Scientist: The target is a bacterial iron-only hydrogenase system regulator: MDTRIALIGIVLSSNDSVDELNHLLSQYREYIIGRMGLPYREKGISIISVAIDAPGDVISALSGKLGMLPGVSTKTIYAKTPEMPAEKTLTETHKTAPKNAQENTSEKEVGTHL

The starting design is this minibinder: DIIEIIIEILLESIKSILREYGIDLNIDEFILEYTYEEGDWVVFRLKDPDGKYPFRVYISKKFLKEIMEEQ

Predicted structure:
């Protein structure tokens, strides 16, 4: 049905969850376009980026499960796709004013350069 | 090259995290060491020129086939 592309940034601050994290990513492998990993020893972290093409519920479930792992932080960035009505214009809350129409009109927010 | 485009997309997420953590690392300088296949993935092993930060990129074989067919 409707799928979205998202970039899930993942920061591992310990090795305790590596096997579980890899297990979760394997469970969602059919939706994952690509991923990359960068161990950054100077701060004791590993940085992982995952590009996923899946329904919004699937993206949220993976992101949530990853974020529940000990020593794992996630940040999800959703690509602006035509299937945005589920976000109800509160996709970004930097401005407290509800921009409910903004999401629908943002198909042309900046000349479709995305 | 389609593979380069996929890698660049993934790099944007990593660059965002690097910026958020205040890490000054230029991953655009990483060098491809070798490529191999593992299960459903084509794996690209990259390395910082100074040899400090190994970096792996996994690209879905399914997605690659779809893109390659797009010509």
């Amino acid at each position: 049905m409707d799928t979205r592309i998202a970039l899930i940034g993942i920061v591992l601050s310990s090795n305790d969850s590596v096997d579980e994290l890899n297990h979760l990513l394997s469970q969602y492998r059919e939706y994952i376009i690509g991923r990359m990993g960068l161990p950054y020893r100077e701060k004791g972290i590993s940085i992982i980026s995952v590009a996923i093409d899946a329904p919004g519920d699937v993206i949220s479930a993976l992101s949530g499960k990853l974020g529940m792992l000990p020593g794992v932080s996630t940040k999800t960035i959703y690509a602006k796709t035509p299937e945005m009505p589920a976000e109800k214009t509160l996709t970004e809350t930097h401005k407290t004013a509800p921009k409910n129409a903004q999401e629908n009109t943002s198909e042309k927010e900046v000349g479709t350069h995305l | 090259d389609i593979i380069e485009i996929i890698i660049e997309i993934l790099l944007e997420s990593i660059k965002s995290i690097l910026r958020e953590y205040g890490i000054d690392l230029n991953i655009d300088e990483f060098i491809l060491e070798y490529t191999y296949e593992e299960g459903d993935w084509v794996v690209f092993r990259l390395k910082d020129p100074d040899g400090k930060y190994p970096f792996r990129v996994y690209i879905s074989k399914k997605f690659l086939k779809e893109i390659m067919e797009e010509q």

How does it sit?

Colleague: All structures and outcomes here are computed, not measured. The binder's first helix lies across the target's sheet, around Leu7, Met36, Ile47 and Ser49. Its third strand pairs with the target's backbone at Ile33, Arg35 and Gly37.

Scientist: In Tyr21Ala/Tyr53Asp/Val57Ala, the old residues touch target Val11, Tyr40 and Glu42, and Met36, respectively. How does it rank in predicted binding?

Colleague: About level, so the start remains the running best. The pose shifts and packing thins, but Asp53 forms a salt bridge with target Arg41, which may compensate.

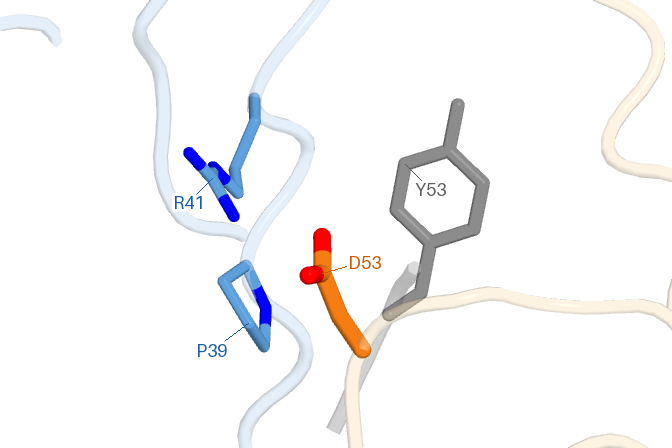
Tyr53Asp near target Pro39 and Arg41, with the old binder laid onto the new pose (old side chain gray, new orange, target blue). Throughout, dashed lines are the polar contacts of just the one model drawn; the text goes by what most predictions agree on, which may be fewer bonds.

Scientist: Next is Ile5Glu/Asp28Asn/Trp41Phe. Only Trp41 has a steady contact, with target Ile32. Is predicted binding weaker or stronger?

Colleague: Stronger, and this becomes the running best. In a shifted pose, Phe41 packs against target Arg29 as well as Ile32. The smaller ring may fit better, though the edits share the credit.

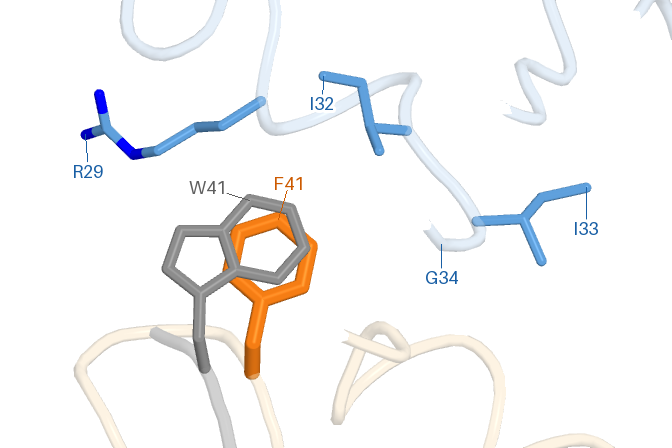
Trp41Phe near target Arg29 and Ile32.

Scientist: Ser13His replaces a first-helix serine that hydrogen-bonds to target Ser49. Is the variant modelled as tighter or looser?

Colleague: Tighter, so it is carried forward. Histidine keeps the bond and adds packing against target Leu7 and Ser49, probably filling space that serine leaves empty.

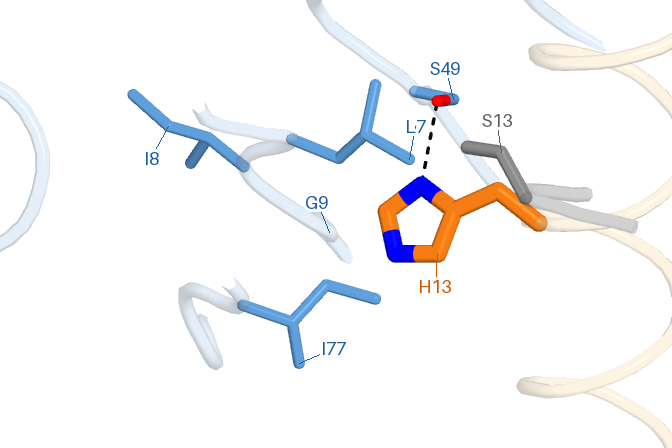
Ser13His among target Leu7, Ser49 and Ile77.

Scientist: Glu38Gln changes a first-strand residue with no lasting target contact. Does predicted binding rise?

Colleague: No, it stays about flat, and the edit is left behind. Gln38 only grazes target Glu107, so the charge here seems to matter little.

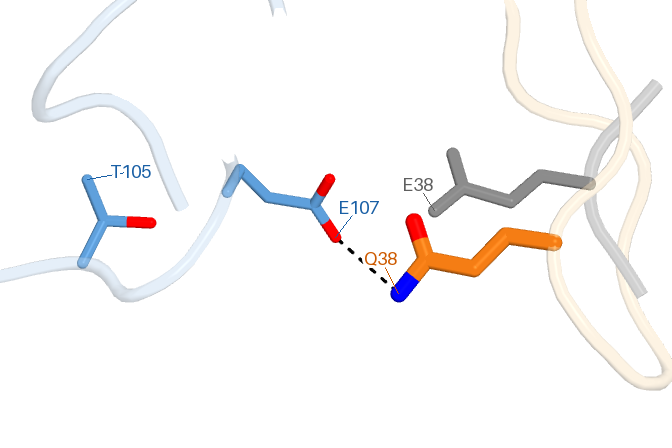
Glu38Gln near target Thr105 and Glu107.

Scientist: In Leu10Met/Glu38Leu, the first-helix leucine rests on target Arg35, Met36 and Ser49, while Glu38 sits clear. Does predicted binding go down?

Colleague: Yes, so neither edit stays. Met10 also reaches target Gly34 and Ala51, and the pose shifts. Leu38 stays clear. The added contacts don't explain the decline.

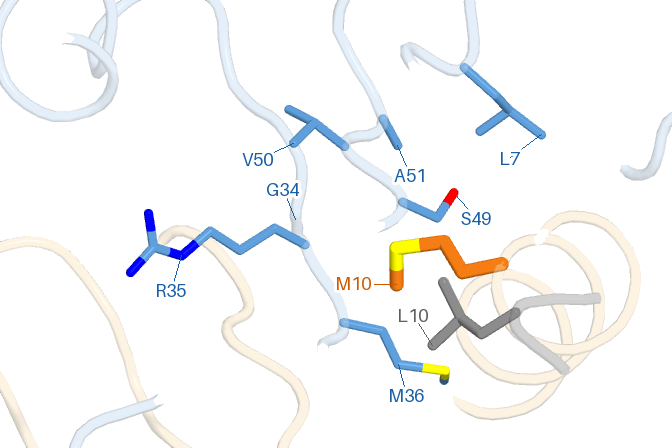
Leu10Met near target Gly34, Met36 and Ala51.

Scientist: Phe41Ser replaces the second-strand ring lying on target Arg29 and Ile32. Where do the predictions place it?

Colleague: Below the running best. Serine holds neither contact, and binder Tyr53 loses its packing on target Tyr40. The ring probably secures this edge of the interface.

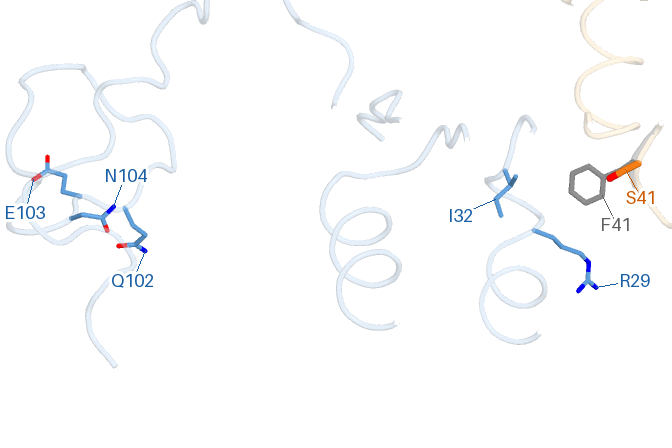
Phe41Ser near target Arg29 and Ile32.

Scientist: Phe41Leu/Arg45Leu/Ser60Gln changes that ring, an arginine without steady target contact, and a serine paired with target Ile33. Weaker or stronger, as modelled?

Colleague: Weaker. Gln60 keeps the pairing and adds a hydrogen bond to target Arg29's backbone, but neither leucine engages the target. Losing the ring may outweigh the new bond.

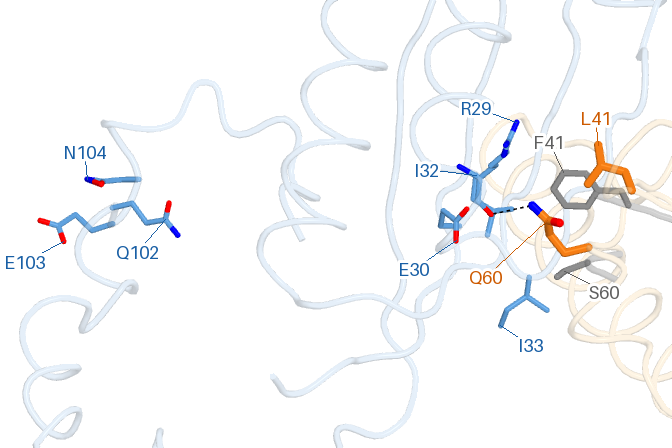
Ser60Gln and Phe41Leu near target Arg29, Ile32 and Ile33.

Scientist: Ile7Leu/Leu18Lys alters the first helix, where Ile7 brushes target Met36 and Leu18 packs against target Ile47. Is the prediction tighter or looser?

Colleague: Far looser, with no reliable placement of the binder. A charge against a hydrophobic surface is a plausible cause, though Leu7 in the binder could contribute.

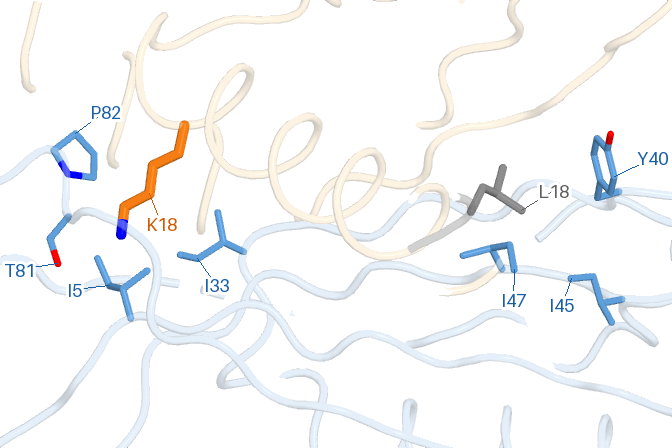
Leu18Lys laid onto the earlier design's pose, near target Tyr40, Ile45 and Ile47.

Scientist: Leu10Ser/Glu66Tyr changes the leucine over target Met36 and its neighbours, plus a second-helix residue clear of the target. Does computed binding rise?

Colleague: No, it falls sharply. Ser10 retains only target Met36, the pose shifts, and Tyr66 finds no partner. Serine is probably too small and polar for this spot.

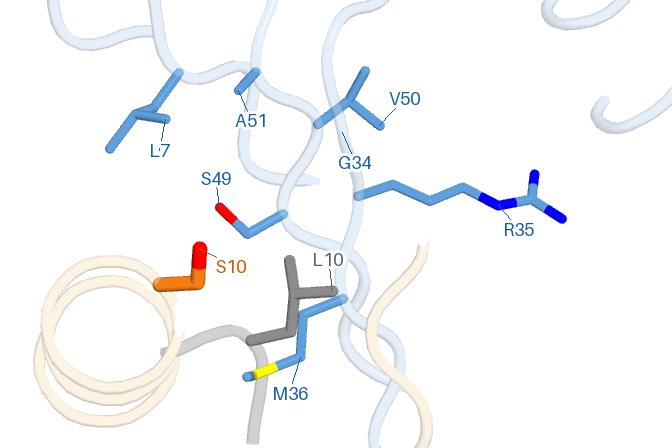
Leu10Ser near target Arg35, Met36 and Ser49.

Scientist: Leu10His/Ile17Lys/Ile59Ser changes the same leucine, Ile17 on target Gly9 and Ile47, and Ile59, which skims target Ile33 and Gly34. Is binding expected to drop?

Colleague: Yes, steeply, and the model finds no convincing pose. Each edit makes a hydrophobic position polar, which could disrupt the interface or the binder's own core.

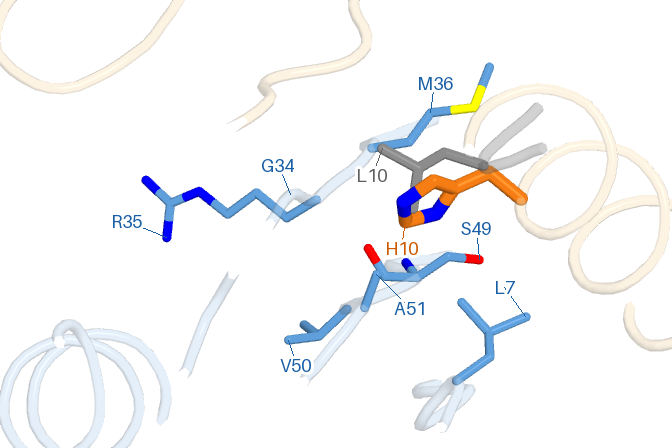
Leu10His near target Met36, Ser49 and Ala51.

Scientist: What about Leu10Met alone, at that contact with target Arg35, Met36 and Ser49? How does its predicted binding rank?

Colleague: Below the running best. Methionine adds target Gly34, but the pose shifts and binder Phe41 slips off target Arg29. Leucine's compact, branched shape seems to fit better than a longer, flexible chain.

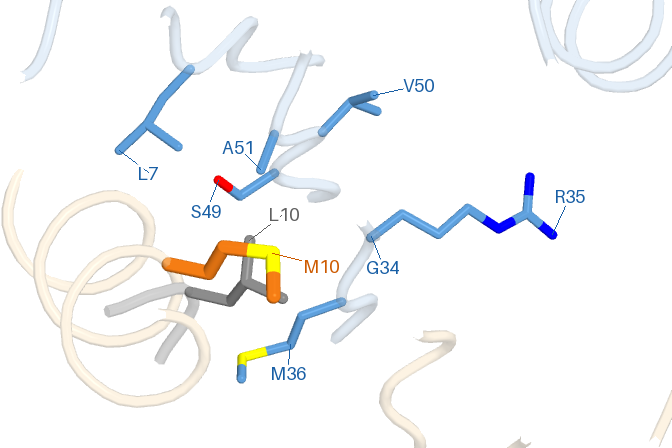
Leu10Met near target Gly34, Arg35 and Met36.

Scientist: In Ile6Ser/Arg56His, Ile6 has no steady target contact, while Arg56 pairs backbones with target Gly37. Is the prediction weaker or stronger?

Colleague: Much weaker. The pose shifts and His56 loses that bond, only skimming the target strand. Ser6 stays off the target, though it might unsettle the binder's helix.

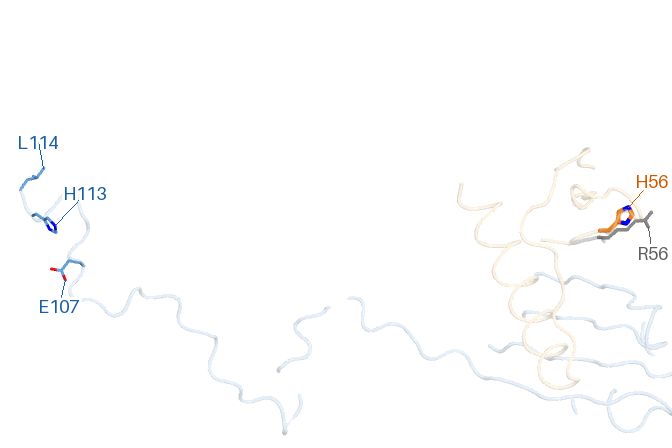
Arg56His near target Glu107, His113 and Leu114.

Scientist: Arg56His/Phe63Asn changes that arginine along with a second-helix ring resting on target Ile33. Tighter or looser in the model?

Colleague: Looser. His56 keeps the backbone bond here, so histidine need not break the pairing, and Asn63 still touches target Ile33. The contacts leave this loss unexplained.

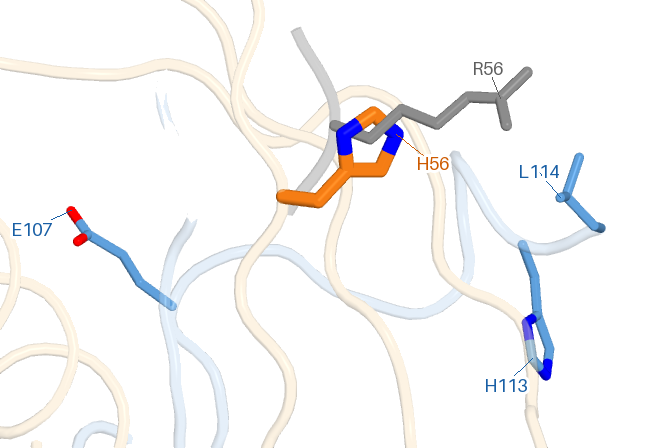
Arg56His near target Glu107 and His113.

Scientist: In Asn26Asp/Tyr58Glu, Asn26 is a loop residue clear of the target. Tyr58 pairs with target Arg35 and packs against it and Leu114. Does predicted binding rise?

Colleague: Yes, and this becomes the running best. Glu58 keeps the pairing and packing with Arg35 and adds a salt bridge to it. As the pose shifts, binder Leu18, Tyr21 and Pro54 gain target Tyr40, Ile45 and Pro39, respectively. The charge match is the likely reason, although Asp26, still clear of the target, may help.

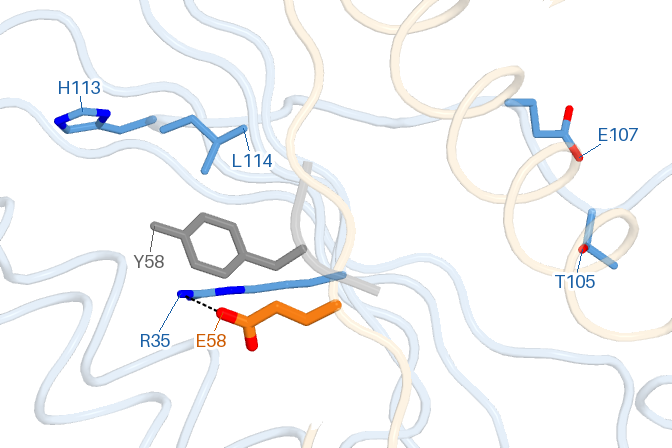
Tyr58Glu near target Arg35 and Leu114.

Scientist: Now Leu18Phe/Leu25Phe/Ser60Trp. Leu18 lies on target Tyr40 and Ile47, Leu25 grazes target Leu38 and Tyr40, and Ser60 pairs with target Ile33. Does modelled binding go down?

Colleague: Yes, greatly, and no dependable pose emerges. Every edit adds bulk, so crowding is plausible, but none can be singled out.

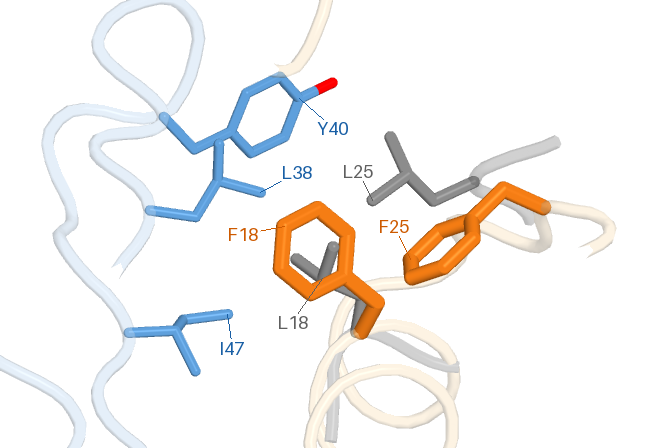
Leu18Phe and Leu25Phe near target Leu38, Tyr40 and Ile47.

Scientist: Phe41Leu/Lys62Leu replaces the ring on target Arg29 and Ile32, and a lysine just reaching target Glu30. Where is it predicted to rank?

Colleague: Below the running best. Neither leucine holds a target contact, and the pose shifts. This again suggests that position 41 needs a ring's reach and flat face.

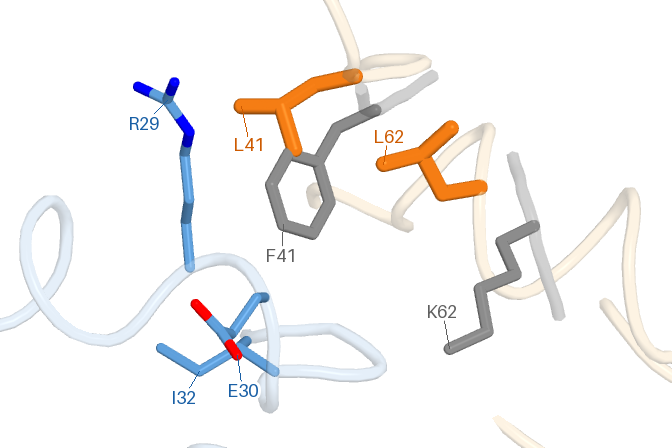
Phe41Leu and Lys62Leu near target Arg29, Glu30 and Ile32.

Scientist: Asp1Ile/Leu10Tyr changes the free first residue and the leucine on target Arg35, Met36 and Ser49. Is predicted binding weaker or stronger?

Colleague: Far weaker. Ile1 stays clear, while Tyr10 spreads wider and hydrogen-bonds to target Gly34's backbone. However, binder Ile9, Tyr21 and Phe41 lose contacts, so the ring may wedge the surfaces apart.

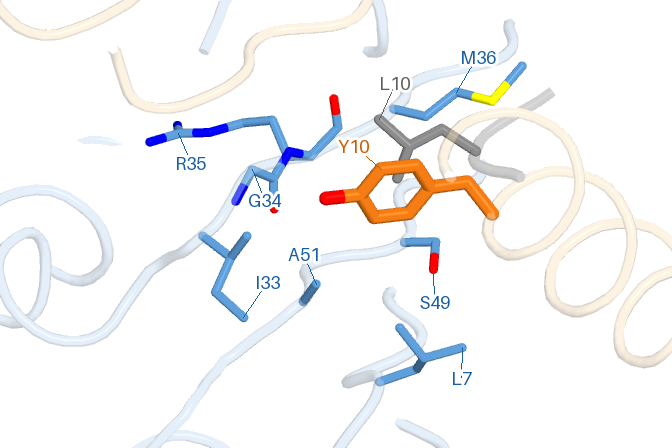
Leu10Tyr near target Leu7, Gly34 and Met36.

Scientist: Which design is best overall?

Colleague: The one carrying Ile5Glu/Ser13His/Asn26Asp/Asp28Asn/Trp41Phe/Tyr58Glu. It is predicted to bind far better than the start, with a confidently modelled interface. Its sequence is: DIIEEIIEILLEHIKSILREYGIDLDINEFILEYTYEEGDFVVFRLKDPDGKYPFRVEISKKFLKEIMEEQ

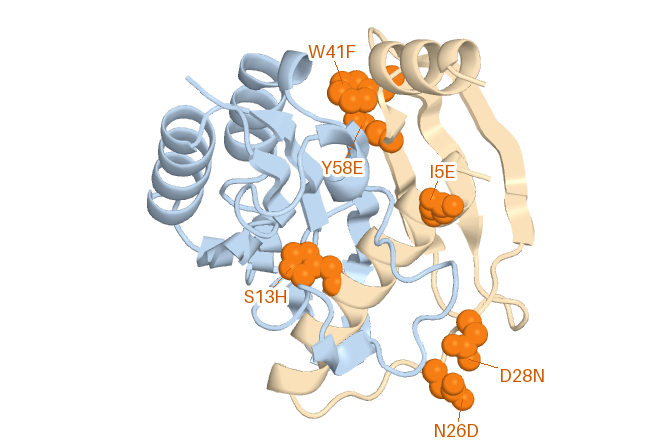
The final complex, with the target pale blue, the binder pale orange and the changed side chains as orange spheres.

Scientist: So what does this target want from a binder?

Colleague: The predictions favor a close-fitting hydrophobic helix over the target's sheet. Binder Leu10 suits the area around target Met36, with Ile14, Ile17 and Leu18 covering target Ile47. His13 supplies both packing and a hydrogen bond at target Ser49.

They also favor backbone pairing through binder positions 56, 58 and 60, with arginine kept at 56 and glutamate at 58 facing target Arg35. Phenylalanine at 41 covers target Arg29 and Ile32.

They argue against smaller, longer or aromatic replacements for Leu10, and against losing the ring at 41. Less certainly, since those edits come in groups, they disfavor lysine at 17 or 18 and extra bulk at 18, 25 and 60. A side chain that touches more of the target can still lower predicted binding, so the fit of the whole interface matters most.